The surface covered by this nanobody was mostly loops, with a little helix and strand, on a DUF5615 family PIN-like protein from Bacteroidota. Nothing was tested at the bench: all structures and effects on binding were model predictions.

Target sequence: MKLLLDENLPKRLKSDLINHEVYTSAEMNWAGVTNGKLLELLVANNFDALLTFDKNLQYQQNFKHYSISVLVLTASDNRYQTLKPLMEKVKQLLVGDLSPGPIEVNLQ

Starting nanobody: QVQLQESGGGLVQAGGSLRVSCAASGRTFSLIATAWFRQAPGKEREFLAAMLRHDKTDYGDSVRGRFTISRDYAKNSVDLQLDGLRPEDTAVYYCAAVSRAIRVDRPEDYDYWGQGTQVTVSS

Predicted complex (target, then binder):
């Protein structure tokens, strides 16, 4: 799959996604754009999913009925060591049932 | 260019079922979504379901659990199974498709439309 790591995720997560085509917001020169503009860019550039961090799960309604999947990683913070345990669930979702719109990924 | 043709509409008694089909032709490989909408007289077009790339699906709230969208690869069609039909489901059912859209539930974002097929549910 073609994936974008949002700017609030550590770039080291790319090393956990080696079977996928993974880009960061910085690599695409999309850092600092609004969420609406980011989604336009993702659709225009044929991305399959956005990965992003949301400590309080505030993104869920913002992505309903969207054409792209948004994997919302939820944890105490966005450091690599905190997020790494979620990556097995992320990898399973990317192989199997990836629904459009928001998909919550947490430890429990 | 993409051309869409619906089929399978008709008259059915309440509680019954119908299957409507949307056959697509032309440059269909570029499509990201094929969706079903309906429009009853005097109402706006209502989103029912969308089939996206990788067989992902999205449903409108009013029909979740009663309608099922599927892809028929042999016929190159996107079908909508209509179960548990009620008189209020009476409408023209439209197939639509788009190559680029952020949201799949808005009729104004779809570039290609079929002519519609009438579904009438009697009490």
């Amino acid at each position: 799959m073609k994936l974008l790591l949002d700017e609030n995720l550590p770039k080291r997560l790319k090393s956990d996604l080696i079977n996928h085509e993974v880009y960061t917001s910085a690599e695409m020169n999309w850092a600092g754009v609004t969420n609406g503009k980011l989604l336009e860019l993702l659709v225009a550039n044929n991305f399959d999913a956005l990965l992003t961090f949301d400590k309080n799960l505030q993104y869920q309604q913002n992505f309903k009925h969207y054409s792209i999947s948004v994997l919302v990683l939820t944890a105490s913070d966005n450091r690599y060591q905190t997020l790494k345990p979620l990556m097995e669930k992320v990898k399973q979702l990317l192989v199997g049932d990836l629904s459009p719109g928001p998909i919550e990924v947490n430890l429990q | 260019q993409v051309q869409l043709q619906e089929s399978g509409g008709g008259l059915v008694q309440a509680g019954g079922s119908l299957r409507v089909s949307c056959a697509a032709s032309g440059r269909t490989f570029s499509l990201i979504a094929t969706a079903w909408f309906r429009q009853a007289p005097g109402k706006e077009r209502e989103f029912l379901a969308a089939m996206l790339r990788h067989d992902k699906t999205d449903y409108g709230d009013s029909v979740r659990g009663r309608f099922t969208i599927s892809r028929d690869y042999a016929k190159n069609s996107v079908d909508l199974q209509l179960d548990g039909l009620r008189p209020e489901d009476t409408a023209v059912y439209y197939c639509a498709a788009v190559s680029r859209a952020i949201r799949v539930d808005r009729p104004e974002d779809y570039d290609y439309w079929g002519q519609g097929t009438q579904v009438t549910v009697s009490s």

Residues are numbered sequentially along each chain, without an antibody numbering scheme. Each mutant was built from and compared with the working design, the best so far.

## K56P

The first swap put proline in place of Lys56 in the binder's CDR2. The model could not place the starting nanobody reliably, so lysine had no known partners. The mutant ranked worse, and its placement was also too uncertain to suggest why.

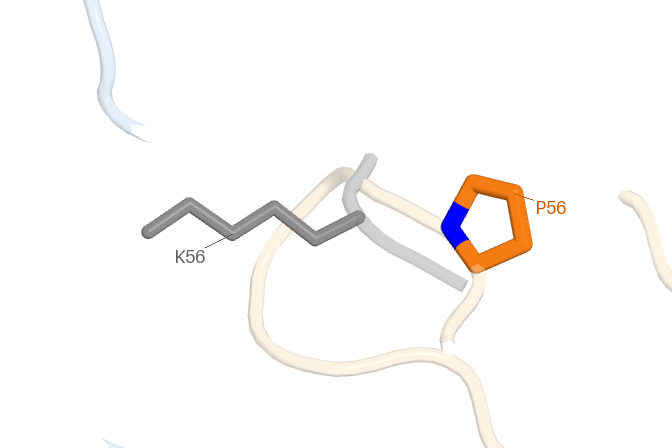
K56P, with no target residue near enough to draw; close-ups show old side chains in gray, new ones in orange and the target in blue. Each close-up shows one of several predicted models, with close polar atoms joined by dashes; a bond that most other predictions lack is treated as absent in the text.

## K56L and V104K

Lys56 became leucine and Val104 in CDR3 became lysine, neither having had identifiable contacts. Computed binding went down. The pose stayed unresolved, and neither swap could be blamed alone.

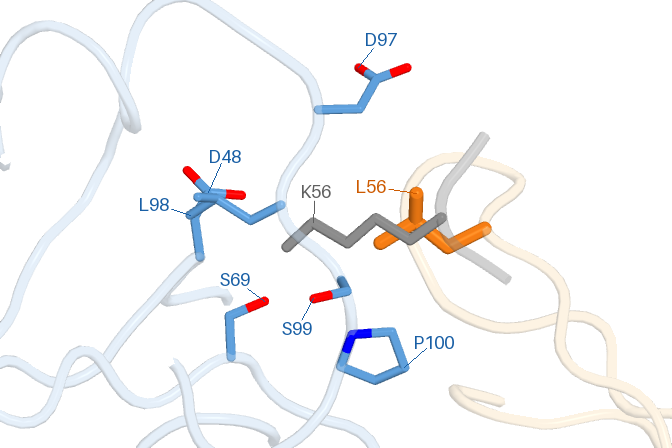
K56L with target Asp48, Ser69 and Asp97 to Pro100.

## R53L

Leucine replaced Arg53 in CDR2, whose partners were likewise unknown. This mutant was less likely to bind, by the model. It lost a positive charge, but without a dependable pose no contact could explain the result.

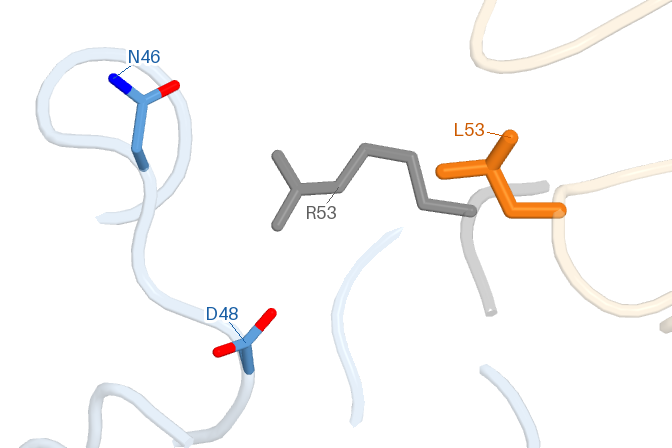
R53L with target Asn46 and Asp48.

## K56G

Lys56, still without known contacts, was cut back to glycine. Predicted binding was stronger, and this became the working design. The nanobody now had a credible pose, with Gly56 just brushing target Leu98, Ser99 and Pro100. So little contact suggested an indirect benefit, perhaps backbone freedom that let CDR2 settle.

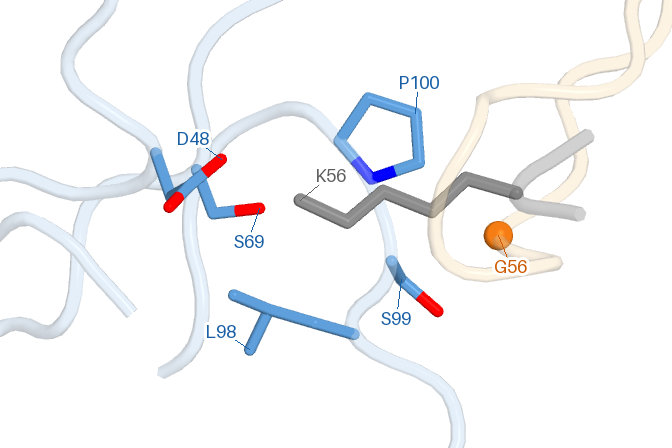
K56G with target Asp48, Ser69, Leu98, Ser99 and Pro100.

## L52Y and R103E

Binder Leu52, resting against target Ser67 and Pro100, became tyrosine, while Arg103, against target Tyr66, became glutamate. The mutant ranked far worse and could no longer be placed reliably. The ring may have crowded its site, or the reversed charge may have been repelled by acidic target residues such as Glu40; the effects were not separated.

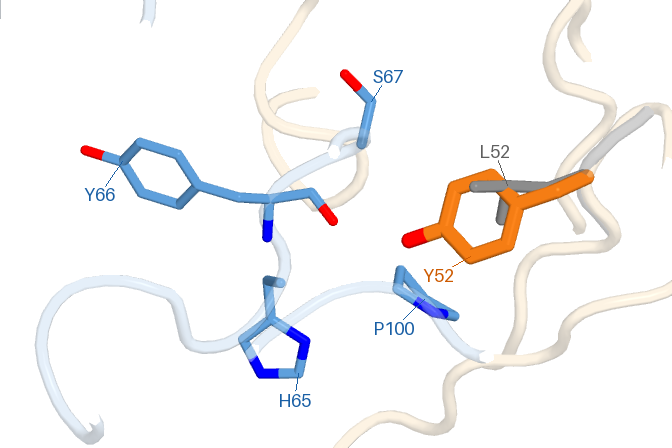
L52Y overlaid beside target His65, Tyr66, Ser67 and Pro100.

## I102K and D105Q

In CDR3, Ile102 became lysine and Asp105 became glutamine. Isoleucine had lain against target Glu40, Val43 and Tyr66, its backbone hydrogen-bonded to Ser67, and aspartate had touched target His65. Computed binding fell sharply, and the pose became uncertain. A charged side chain plausibly suited the partly hydrophobic site of Ile102 poorly, though D105Q may have contributed.

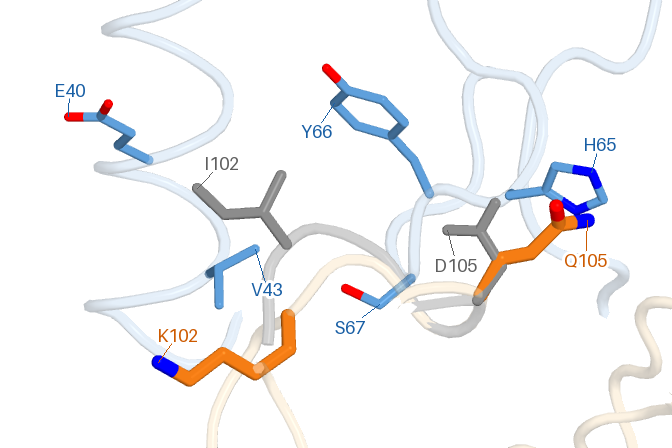
I102K and D105Q overlaid beside target Glu40, Val43, His65, Tyr66 and Ser67.

## V104S

Serine replaced binder Val104, which had nestled against target His65 and Ser67 and shared a backbone hydrogen bond with His65. The mutant was expected to be a much weaker binder, and no trustworthy pose remained. Serine could in principle make the same backbone bond, so valine's nonpolar bulk and preference for an extended backbone probably mattered.

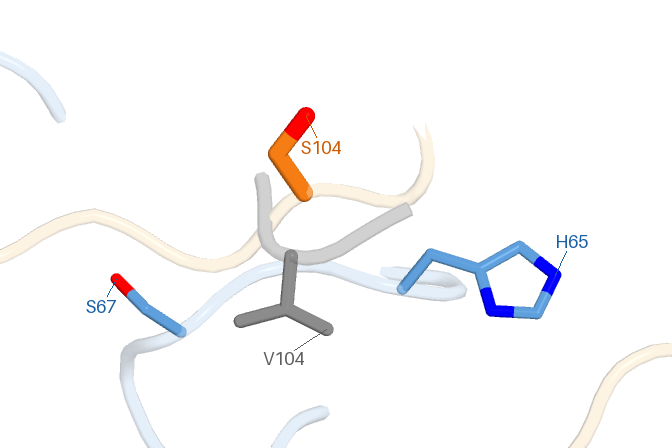
V104S overlaid beside target His65 and Ser67.

## A101N

Ala101 in CDR3, whose backbone had hydrogen-bonded to target Ser67, became asparagine. The mutant ranked better and took over as the working design. Asn101 hydrogen-bonded to the target's Ser67 and to the backbone of Phe47 and Asp48, and leaned on Ile68. Its amide, both donor and acceptor, likely suited these polar groups.

The pose also shifted. Binder Arg53 lost a salt bridge with target Asp48, while binder His54 left target Met1 and Asp48 for Asp97 and Ser99, so the gain may not have been purely local.

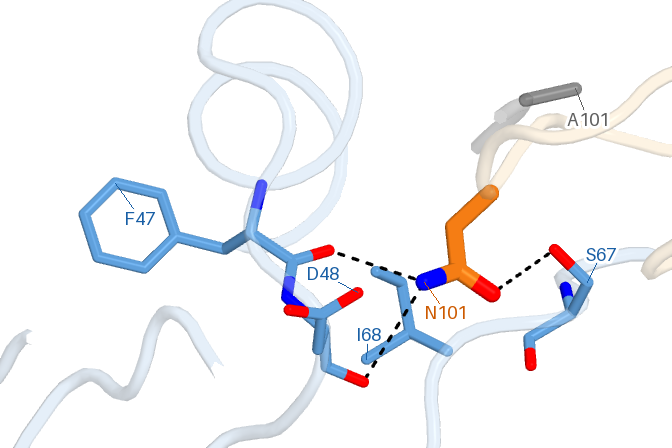
A101N with target Phe47, Asp48, Ser67 and Ile68.

## R53Q and Y59I

Binder Arg53 became glutamine and Tyr59 became isoleucine. Arginine had hydrogen-bonded to target Ser69 and the backbone of Leu98, also lying against that leucine; tyrosine had only grazed target His65. Predicted binding was essentially unchanged, and the swaps were not kept. Gln53 merely skimmed Leu98 and Pro100, and Ile59 had no lasting contact. Arginine's bonds thus seemed dispensable, unless the swaps offset each other.

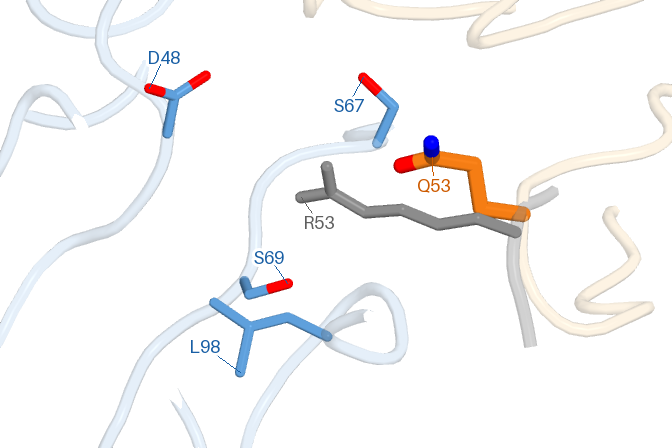
R53Q with target Asp48, Ser67, Ser69 and Leu98.

## L52M and H54L

In CDR2, Leu52, now touching only target Pro100, became methionine. His54, which had contacted target Asp97 and Ser99 and hydrogen-bonded to the Asp97 backbone, became leucine. Computed binding rose greatly, making this the working design.

Met52 reached both Ser67 and Pro100, while Leu54 gave up the hydrogen bond and lay along Asp97, Leu98 and Ser99. Closer nonpolar packing over this target loop was the likely reason, although neither swap was tried alone.

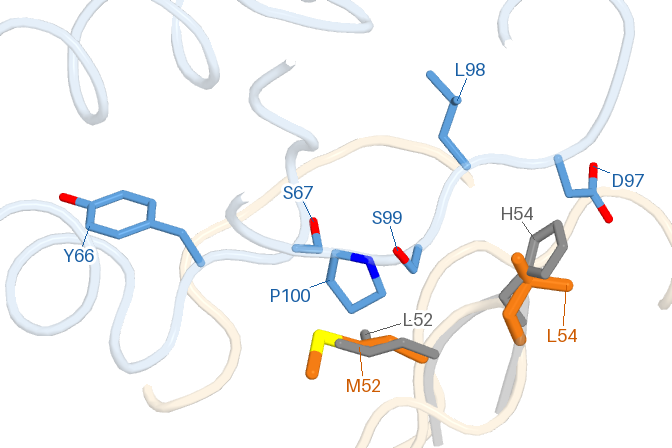
L52M and H54L with target Tyr66, Ser67 and Asp97 to Pro100.

## Y59S

Binder Tyr59, in faint contact with target Lys64 and His65, was shortened to serine. The ranking hardly moved, and the working design stayed as it was. Ser59 still grazed His65, and the ring apparently added little at this edge of the interface.

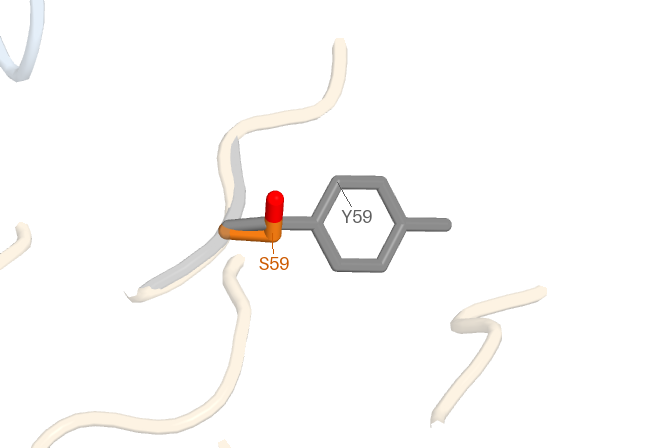
Y59S, with no target residue near enough to draw.

## N101E

Glutamate replaced binder Asn101, which had hydrogen-bonded to target Ser67 and the Phe47 backbone and touched Ile68. By the model, this mutant was far less likely to bind. Glu101 held on to Ser67 and Ile68 but lost Phe47. Being longer, unable to donate a hydrogen bond and negatively charged near target Asp48, it probably fitted badly.

CDR2 contacts changed too. Leu54 left target Leu98 and Ser99, and Asp58 lost its bond to the His65 backbone. New hydrogen bonds from Arg53 to target Ser67, Ser69 and Leu98 did not compensate.

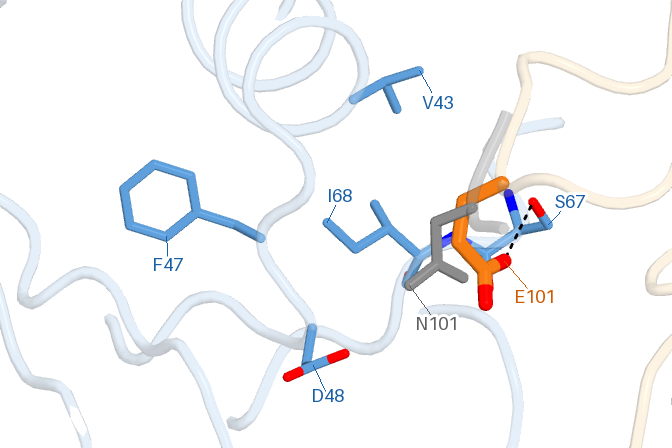
N101E with target Val43, Phe47, Asp48, Ser67 and Ile68.

## G56K

Binder Gly56, only lightly touching target Pro100, was returned to lysine. The mutant ranked about level, so glycine stayed. Lys56 rested on Pro100, while binder Leu54 lost contact with target Leu98. These changes may have cancelled, or glycine may have mattered less once other swaps supported the pose.

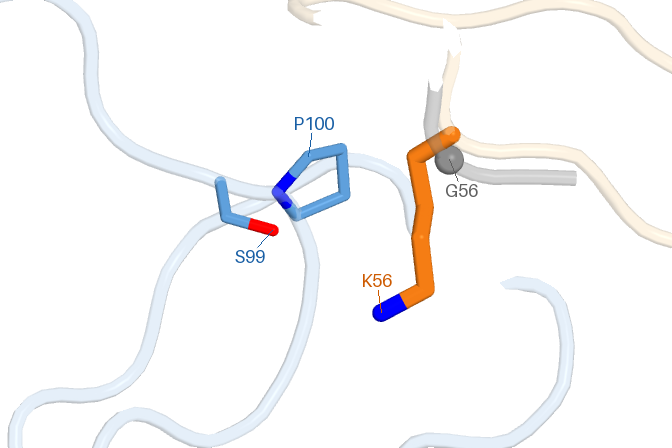
G56K with target Ser99 and Pro100.

## F29S

Phe29 in CDR1, which had no persistent contact with the target, became serine. Computed binding held steady, and the swap was not adopted. Ser29 found no partner either, consistent with a position outside the interface.

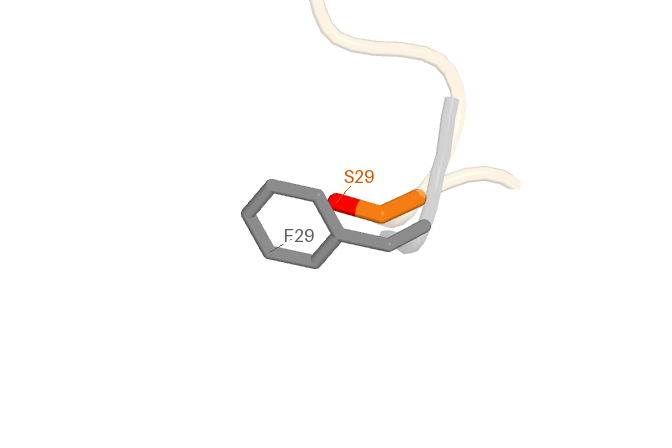
F29S, with no target residue near enough to draw.

## I102L and R103Q

Binder Ile102, hydrogen-bonded through its backbone to target Ser67, became leucine. Arg103, lying against target His65 and Tyr66, became glutamine. Predicted binding was far weaker, and the model lost confidence in the pose. Leucine branches farther from the backbone than isoleucine and may have supported the loop's shape less well, but the loss of arginine could also have counted.

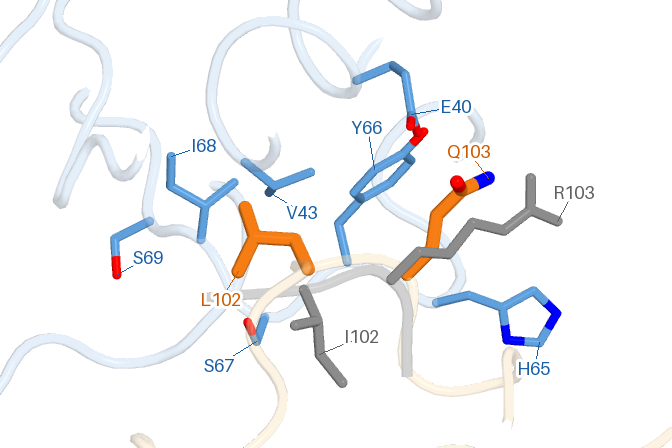
I102L and R103Q overlaid beside target Glu40, Val43 and His65 to Ser69.

## I102R

Binder Ile102, with its backbone bonds to target Ser67, was next swapped alone, for arginine. The mutant ranked much worse. Arg102 kept those bonds and added one to the backbone of target Val43, while binder Arg103 lost contact with target His65. The contacts did not readily explain so large a drop. Since lysine and leucine had also appeared in poor mutants, isoleucine's particular shape may have been needed.

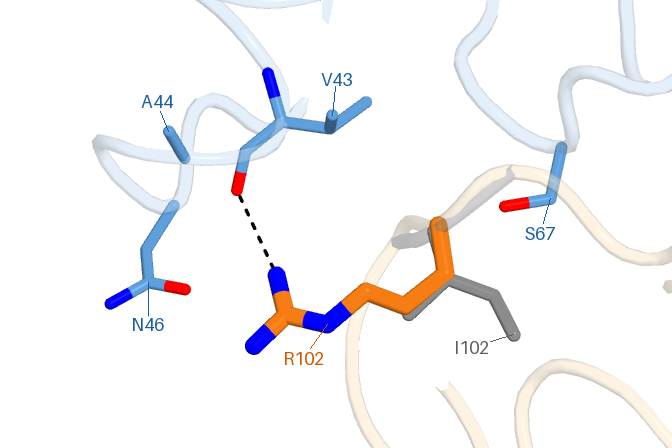
I102R with target Val43, Ala44, Asn46 and Ser67.

## M52L and L54G

Binder Met52, against target Ser67 and Pro100, went back to leucine, and Leu54, along target Asp97 to Ser99, became glycine. The mutant was expected to be a weaker binder. Leu52 retained methionine's partners, whereas Gly54 only skimmed the loop. That pointed to lost packing at position 54, without ruling out a part for methionine.

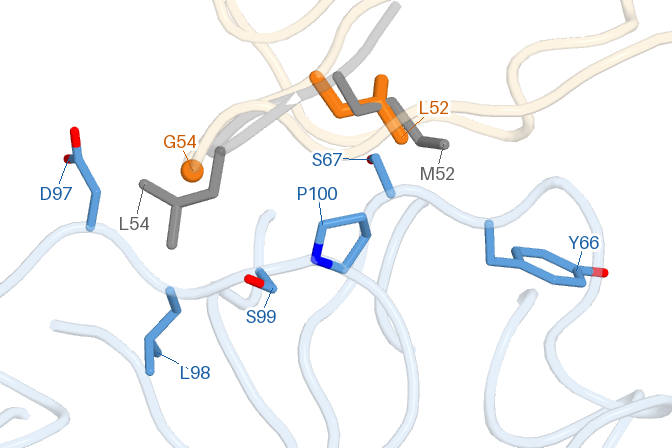
M52L and L54G with target Tyr66, Ser67 and Asp97 to Pro100.

## G56I and R103Q

Binder Gly56, brushing target Pro100, became isoleucine, and Arg103, against target His65 and Tyr66, became glutamine. Computed binding went down. Ile56 met Pro100, and Gln103 kept both partners and added a hydrogen bond to Tyr66.

However, binder Leu54 lost target Leu98, and binder Arg106 lost its salt bridge with target Glu40, which may have outweighed the additions. Neither swap was isolated. That the pose survived R103Q here hinted that I102L had contributed to its earlier collapse.

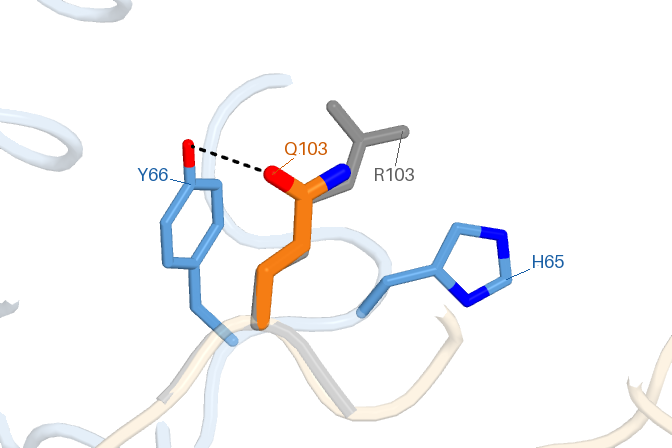
R103Q with target His65 and Tyr66.

## What the target wanted

The best design carried L52M, H54L, K56G and A101N. It ranked far better than the start and had a confidently modelled interface.

Final sequence: QVQLQESGGGLVQAGGSLRVSCAASGRTFSLIATAWFRQAPGKEREFLAAMMRLDGTDYGDSVRGRFTISRDYAKNSVDLQLDGLRPEDTAVYYCAAVSRNIRVDRPEDYDYWGQGTQVTVSS

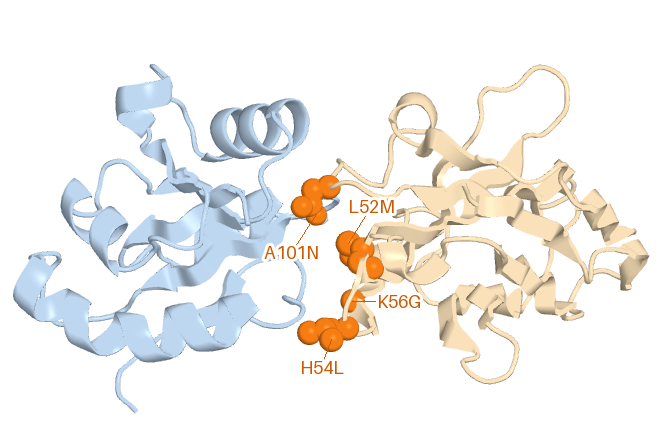
The final complex, with the target in pale blue, the binder in pale orange and side chains that differ from the start as orange spheres.

The predictions favored a CDR3 held against target His65 to Ser67 by backbone hydrogen bonds, with branched, nonpolar Ile102 and Val104 retained. Position 101 did best with asparagine, a neutral amide that reached the target's Phe47 backbone and Ser67. Binder Arg103 and Asp105 also lay against His65, and every mutant that changed them ranked worse, though always with a second swap.

In CDR2, the model preferred nonpolar Met52 and Leu54 over the target's Asp97 to Pro100 loop. Binder Asp58 hydrogen-bonded to target His65, and salt bridges joined binder Arg53, Asp61 and Arg106 to target Asp97, Lys64 and Glu40, respectively, though their individual worth was not established. Glycine at 56 helped early but mattered little later, and positions 29 and 59 tolerated serine.

The predictions argued most clearly against glutamate at 101, arginine at 102 and serine at 104, and more tentatively against other replacements for Ile102, tyrosine at 52 and removing the side chain at 54.